The target is the YgiT-type zinc finger domain from Bacillota.

Target sequence: MIKNSFTTHVVNYSNSVIIIKNVPCEECEQCGEIFYTDEVAEQLEKLVEAAKSLLQDISVIDYSKVA

Starting minibinder sequence: SRLRRRLRRLIERMRRAAERAESPRMRRFLRFLVRMARRNPHLAELWADFLEIILEAVERRPGGKLIIIDGPPRSPEDEEFQEALREFQ

Predicted starting complex, target first:
Amino acid sequence: MIKNSFTTHVVNYSNSVIIIKNVPCEECEQCGEIFYTDEVAEQLEKLVEAAKSLLQDISVIDYSKVA
Amino acid sequence: SRLRRRLRRLIERMRRAAERAESPRMRRFLRFLVRMARRNPHLAELWADFLEIILEAVERRPGGKLIIIDGPPRSPEDEEFQEALREFQ
């Protein structure tokens, strides 16, 4: 059975870590596996690419400013 | 309590990570997290999983970049945490 949930999405890239809070997802209640819809996956890809261009060693950014 | 002991261990890890930080900005950020957790232990207990993700990232990649993107808050407590993080900036 699948439920709507939220997860923290972590991307390791080169010498960087991108942490995205409160990503909507679908979770299997039996095994806990996480699935993203196509729309969310596309959004995540855009956020990750935008984050890769940041120059500072620590950045905290509002989701709305990069989407 | 068990959550209280976990938070104390997280605070100590953050403090040690701050001492080892290679950049002044990362050191200032980690010290900010320590102050926030000590000032608001109940909120820090709610965010303990997220703090562990930050710590693992910092500990795994000293000198690397850390980018945190705040998604929409899910609760008043989550909103309060995000507001505190924005004060660092």

All structures here are computed models, and the effects on binding are estimates that no experiment has tested.

With G64A and K65R, the binder's predicted affinity for the target rises over that of the starting design. In the binder's loop, G64 only grazes target N15, whereas alanine rests against it. Position 65, on the binder's strand, keeps its backbone pairing with target N15 and V17, and arginine trades lysine's hydrogen bond to the target's L54 backbone for one to S16, adding contact with L55. Either edit could be responsible, and both go forward in the template, the best design so far.

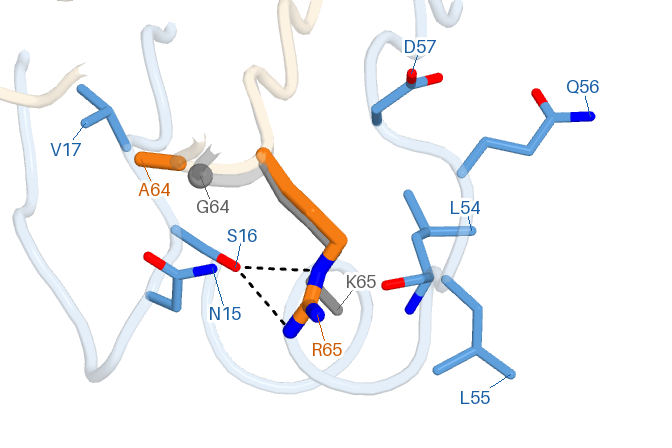
K65R and G64A near target N15, S16 and L54 to D57, with old side chains gray, new ones orange and target residues blue. The close-ups each come from a single predicted structure, whose polar contacts are dashed; the text follows the consensus of the predictions, so the two can differ.

Following R61W and I69K, modelled affinity decreases sharply relative to the template. The candidate cannot be placed reliably, so we have only the old contacts to go on. Binder R61 hydrogen-bonds from its loop to target N12 and S14, and I69, on the strand, lies among target I20, L47 and Y63. Burying a charge there would probably be costly, though losing the arginine may matter too.

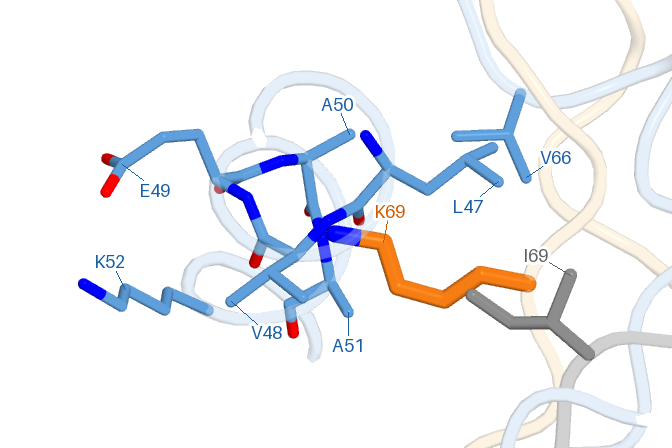
I69K laid onto the earlier design's pose, with target L47 to K52 and V66.

Together, P72A and Q82E appear strongly detrimental to predicted binding. Alanine keeps the binder loop's backbone hydrogen bond to target N22 but loses the proline ring's contact with target Y63. On the binder's fourth helix, E82 gains a salt bridge to target K21 and a hydrogen bond to N22, while binder D78 loses its own bond to that asparagine. The new polar contacts may simply not make up for the proline.

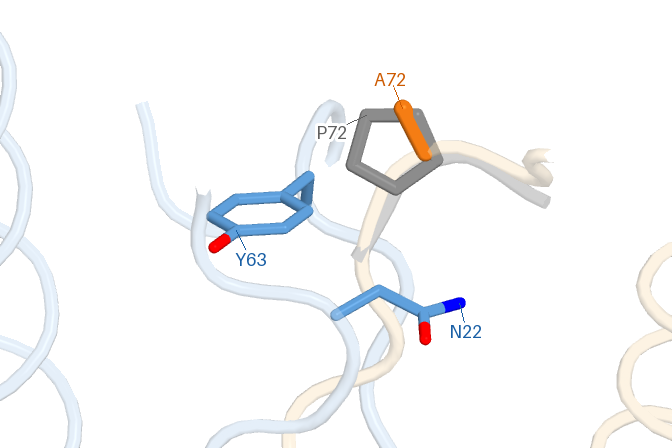
P72A beside target N22 and Y63.

With I53N and A57L, computed affinity falls steeply, and no dependable binding mode emerges. Both positions are on the binder's third helix, where I53 covers target T8 and I19, and A57 meets target V17. Asparagine is a polar substitute on a largely nonpolar patch, and leucine may be too big for the alanine's space.

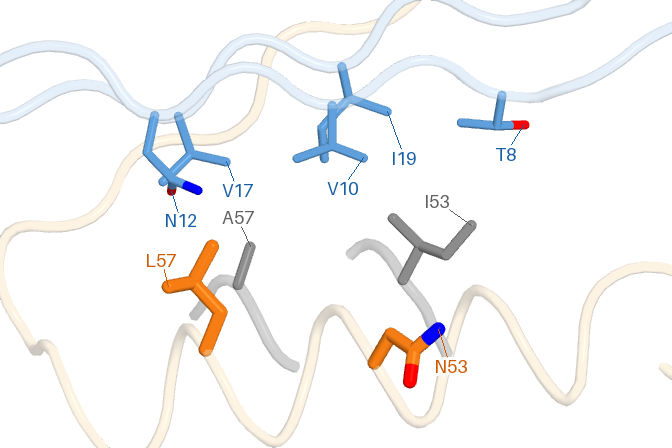
I53N and A57L laid onto the earlier design's pose, with target T8, V10, N12, V17 and I19.

Expected affinity after I53L and R65E drops far below the template's, and again the model settles on no clear arrangement. Leucine changes the branching of the side chain facing target T8 and I19. Glutamate reverses the charge of a strand residue lying against target D57, so repulsion is a reasonable guess, although this candidate cannot separate the two effects.

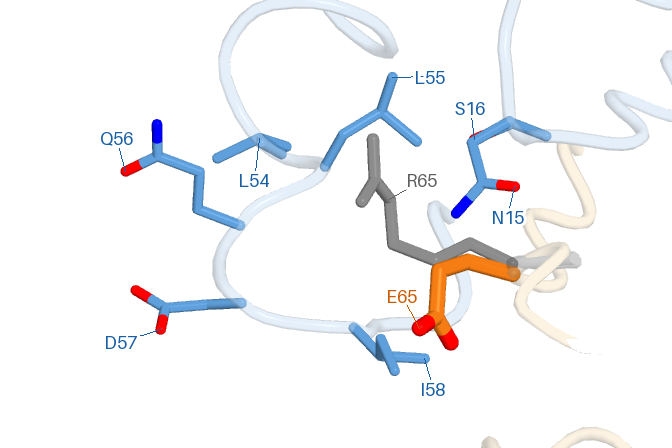
R65E with target N15, S16 and L54 to I58.

The pairing of F50Y with P72A looks very damaging to binding in the model. On the third helix, tyrosine still reaches target T8 and K21 but gives up phenylalanine's contact with target I19. Alanine again loses target Y63. Two poor candidates now share P72A, which casts suspicion on it without isolating it.

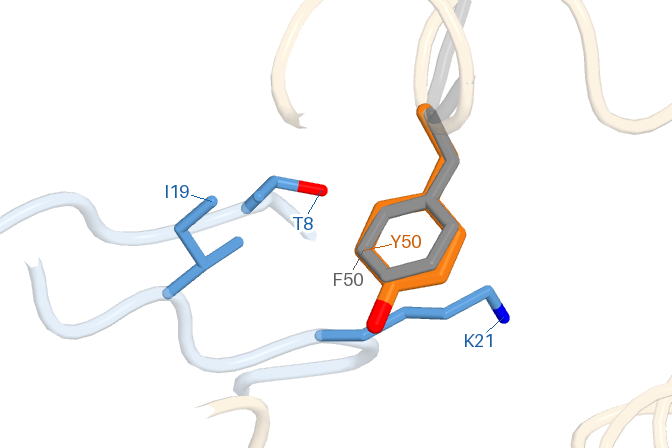
F50Y with target T8, I19 and K21.

With R65Y and P72W, predicted affinity falls a long way. These edits put large aromatics at both ends of the binder's strand, replacing the arginine that bonds to target S16 and the proline that leans on target Y63. The complex is too uncertain to show what either ring does, and the template stands.

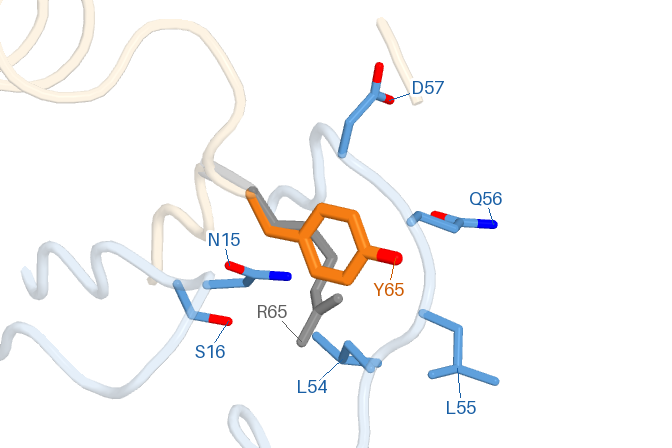
R65Y with target N15, S16 and L54 to D57.

Following L66I and D70L, modelled affinity increases greatly over the template's. Both strand positions keep their backbone pairing. I66 stays against target I58 while shifting from target I19 to V17, and its β-branched shape generally suits a strand. Where D70 offers only backbone bonds, L70 also lies against target V60 and K21, presumably using the lysine's aliphatic stem. Binder L85 now reaches target V60 too. Better nonpolar coverage is the likely explanation, and both edits enter the template.

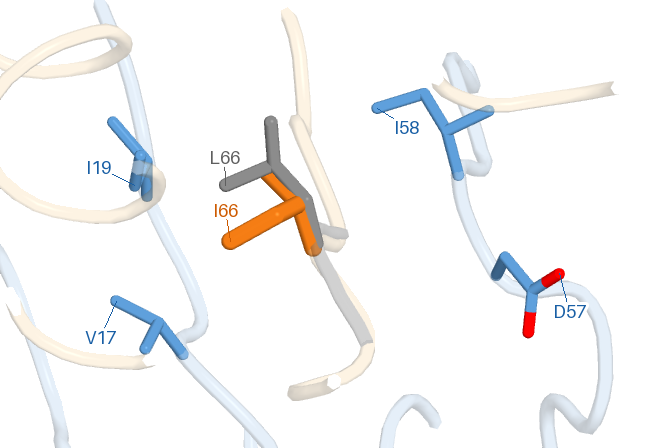
L66I with target V17, I19, D57 and I58.

F50T with I67Y appears detrimental to computed binding. Threonine keeps target I19 and hydrogen-bonds to K21, but no longer covers T8 and K21 as the ring did. On the binder's strand, tyrosine retains isoleucine's contacts with target I18, A51, L54 and S59, adding S16 and a hydrogen bond to the L54 backbone. Perhaps the lost phenylalanine outweighs these additions, or perhaps the tyrosine fits only with strain.

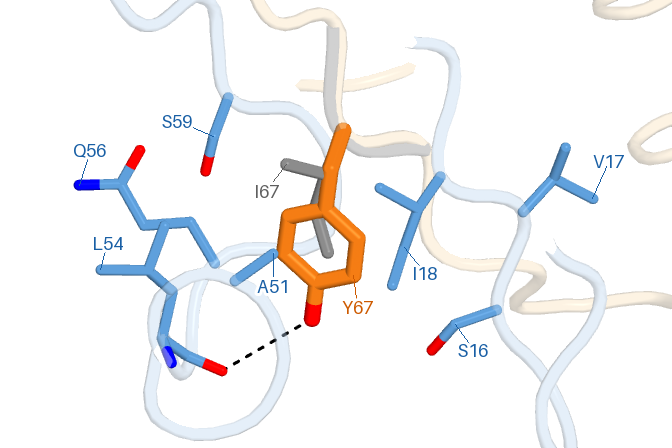
I67Y among target S16, I18, A51, L54 and S59.

With R61T and I66W, expected affinity falls markedly. Threonine makes no lasting contact, so the loop's hydrogen bonds to target N12 and S14 disappear. Tryptophan spans target V17, I19 and I58, but binder A57 comes off target V17, and binder A64 off target N15. The indole may be wedging its neighbours away just as the loop loses its anchor.

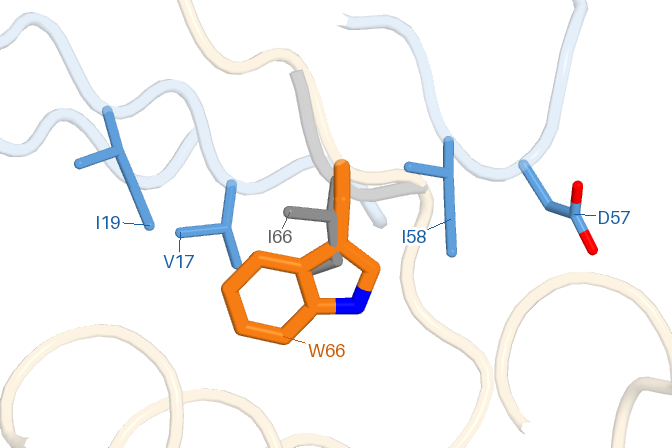
I66W with target V17, I19, D57 and I58.

Against the template, predicted affinity after S23D and R65Y decreases substantially. Binder S23, in a loop, hydrogen-bonds to target D57, and aspartate replaces that bond with two negative charges close together. Tyrosine at 65 preserves the strand pairing but loses arginine's hydrogen bond to the target's L55 backbone, along with its positive charge. Both edits plausibly make this region less hospitable to the target's aspartate.

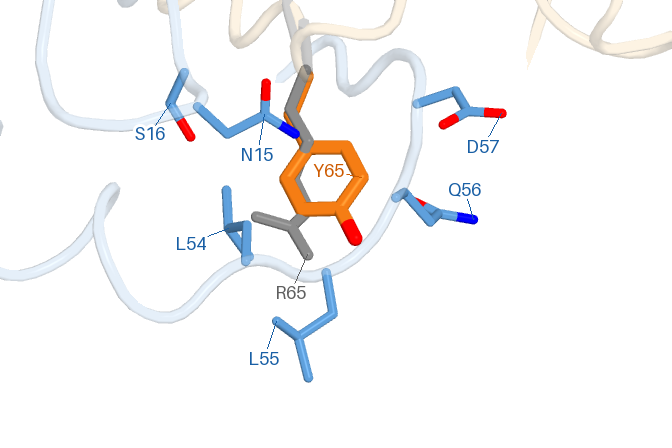
R65Y beside target N15, S16, L55, Q56 and D57.

L70S and P72R together appear highly unfavorable to modelled binding. The backbone hydrogen bonds survive at both positions, but serine loses leucine's packing against target K21 and V60, and arginine loses proline's against target Y63. Binder I68 also parts from target V60. This suggests that backbone pairing needs support from the side chains at this end of the strand.

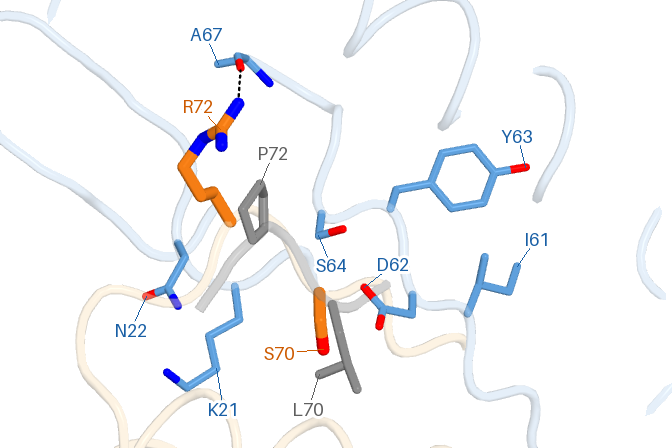
L70S and P72R with target K21, N22 and I61 to S64.

With I53N and A64I, computed affinity falls. Asparagine leaves target T8 and I19 for V10, while the larger residue at 64 moves from target N15 to S16 and V17. Binder F50 also loses target T8, and binder R60 takes over R61's bond to target N12. As in the earlier I53N candidate, weaker packing by the third helix is a plausible cause, though the bulkier loop may contribute.

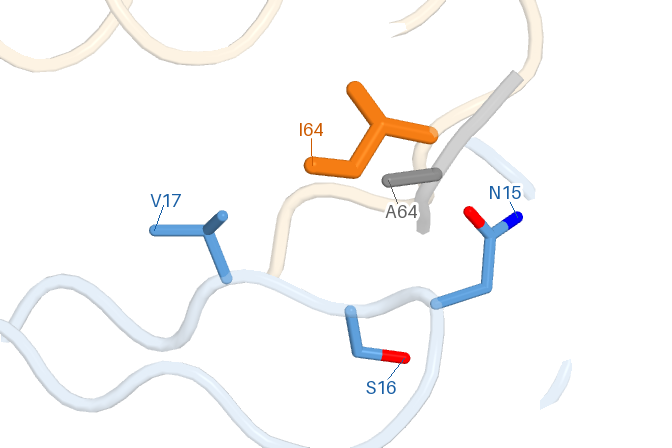
A64I with target N15, S16 and V17.

Following R25Q and R86A, predicted affinity is maintained at about the template's level. On the binder's second helix, glutamine does much of the arginine's job, bonding to target Q56 and touching I58, while its backbone partner shifts from I58 to D57. On the fourth helix, alanine gives up the salt bridge to target D62. That bridge seems dispensable, unless the edits offset each other. Neither is kept.

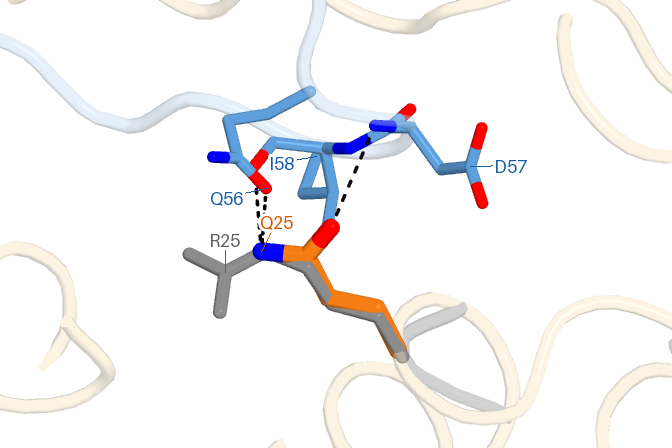
R25Q with target Q56, D57 and I58.

G71A and R74N appear inconsequential for binding in the model. Both lie in the loop after the binder's strand. Alanine keeps the backbone bond to target K21 and adds contact with N22, whereas asparagine lets go of target N22 but stays on F6. It looks like an even exchange, and the template is unchanged.

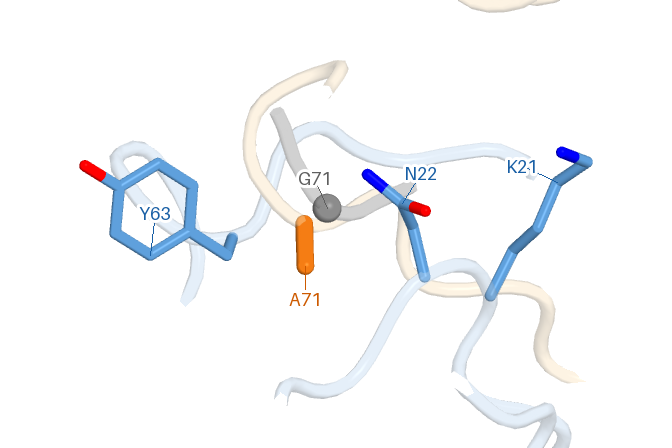
G71A with target K21, N22 and Y63.

With W47R and R86L, predicted affinity rises. On the third helix, arginine lies against target K21 as tryptophan did and adds a hydrogen bond to target N22, although it brings like charges together. L86 exchanges the salt bridge to target D62 for packing against V60 and I61, as binder L85 withdraws. Binder Q82 also gains hydrogen bonds to target K21 and N22. Since the candidate with alanine at 86 brings no gain, leucine's nonpolar bulk may help, but so may the new polar network. Both edits are kept.

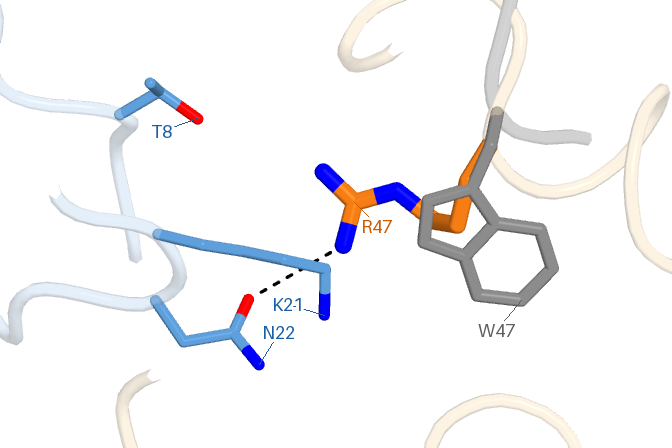
W47R with target T8, K21 and N22.

This candidate is the best overall, carrying W47R, G64A, K65R, L66I, D70L and R86L. It is predicted to bind far better than the starting design, and its interface is modelled with confidence.

Final sequence: SRLRRRLRRLIERMRRAAERAESPRMRRFLRFLVRMARRNPHLAELRADFLEIILEAVERRPGARIIIILGPPRSPEDEEFQEALLEFQ

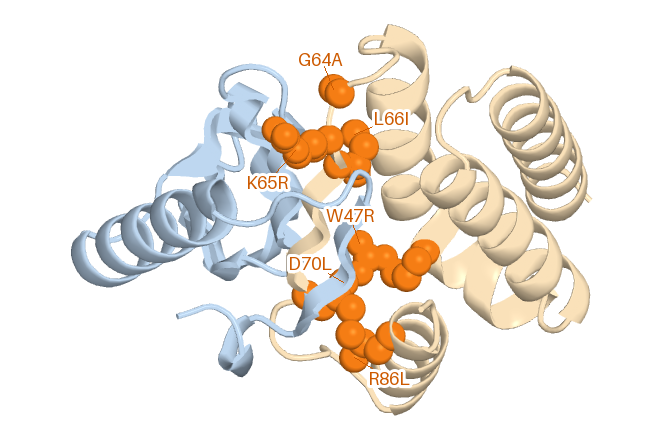
The final complex, with the target pale blue, the binder pale orange and the side chains that differ from the start as orange spheres.

For this target, the predictions favor a binder strand, residues 65 to 70 followed by G71, that pairs with target N15 to K21 on one edge and D57 to Y63 on the other. Its central side chains are best aliphatic: I66 against target V17 and I58, I67 against I18 and L54, I68 against I58 and V60, I69 against I20, L47 and Y63, and L70 against K21 and V60. From the helices, the binder's aromatic F50, branched I53 and small A57 cover target T8, I19 and V17, and binder L86 extends the nonpolar surface over target V60 and I61.

Around that core, the favored binder keeps a small A64, a proline at 72 against target Y63, and hydrogen-bond donors: S23 for target D57, R47 for N22, R61 for N12 and S14, and R65 for the L55 backbone. Binder positions 25, 71 and 74 seem to tolerate modest changes. Because the edits come in pairs, each single-residue preference is an inference. With that caution, the predictions argue against acidic residues near target D57, polar or charged replacements in the nonpolar core, and bulky aromatics along the strand, even when they add contacts.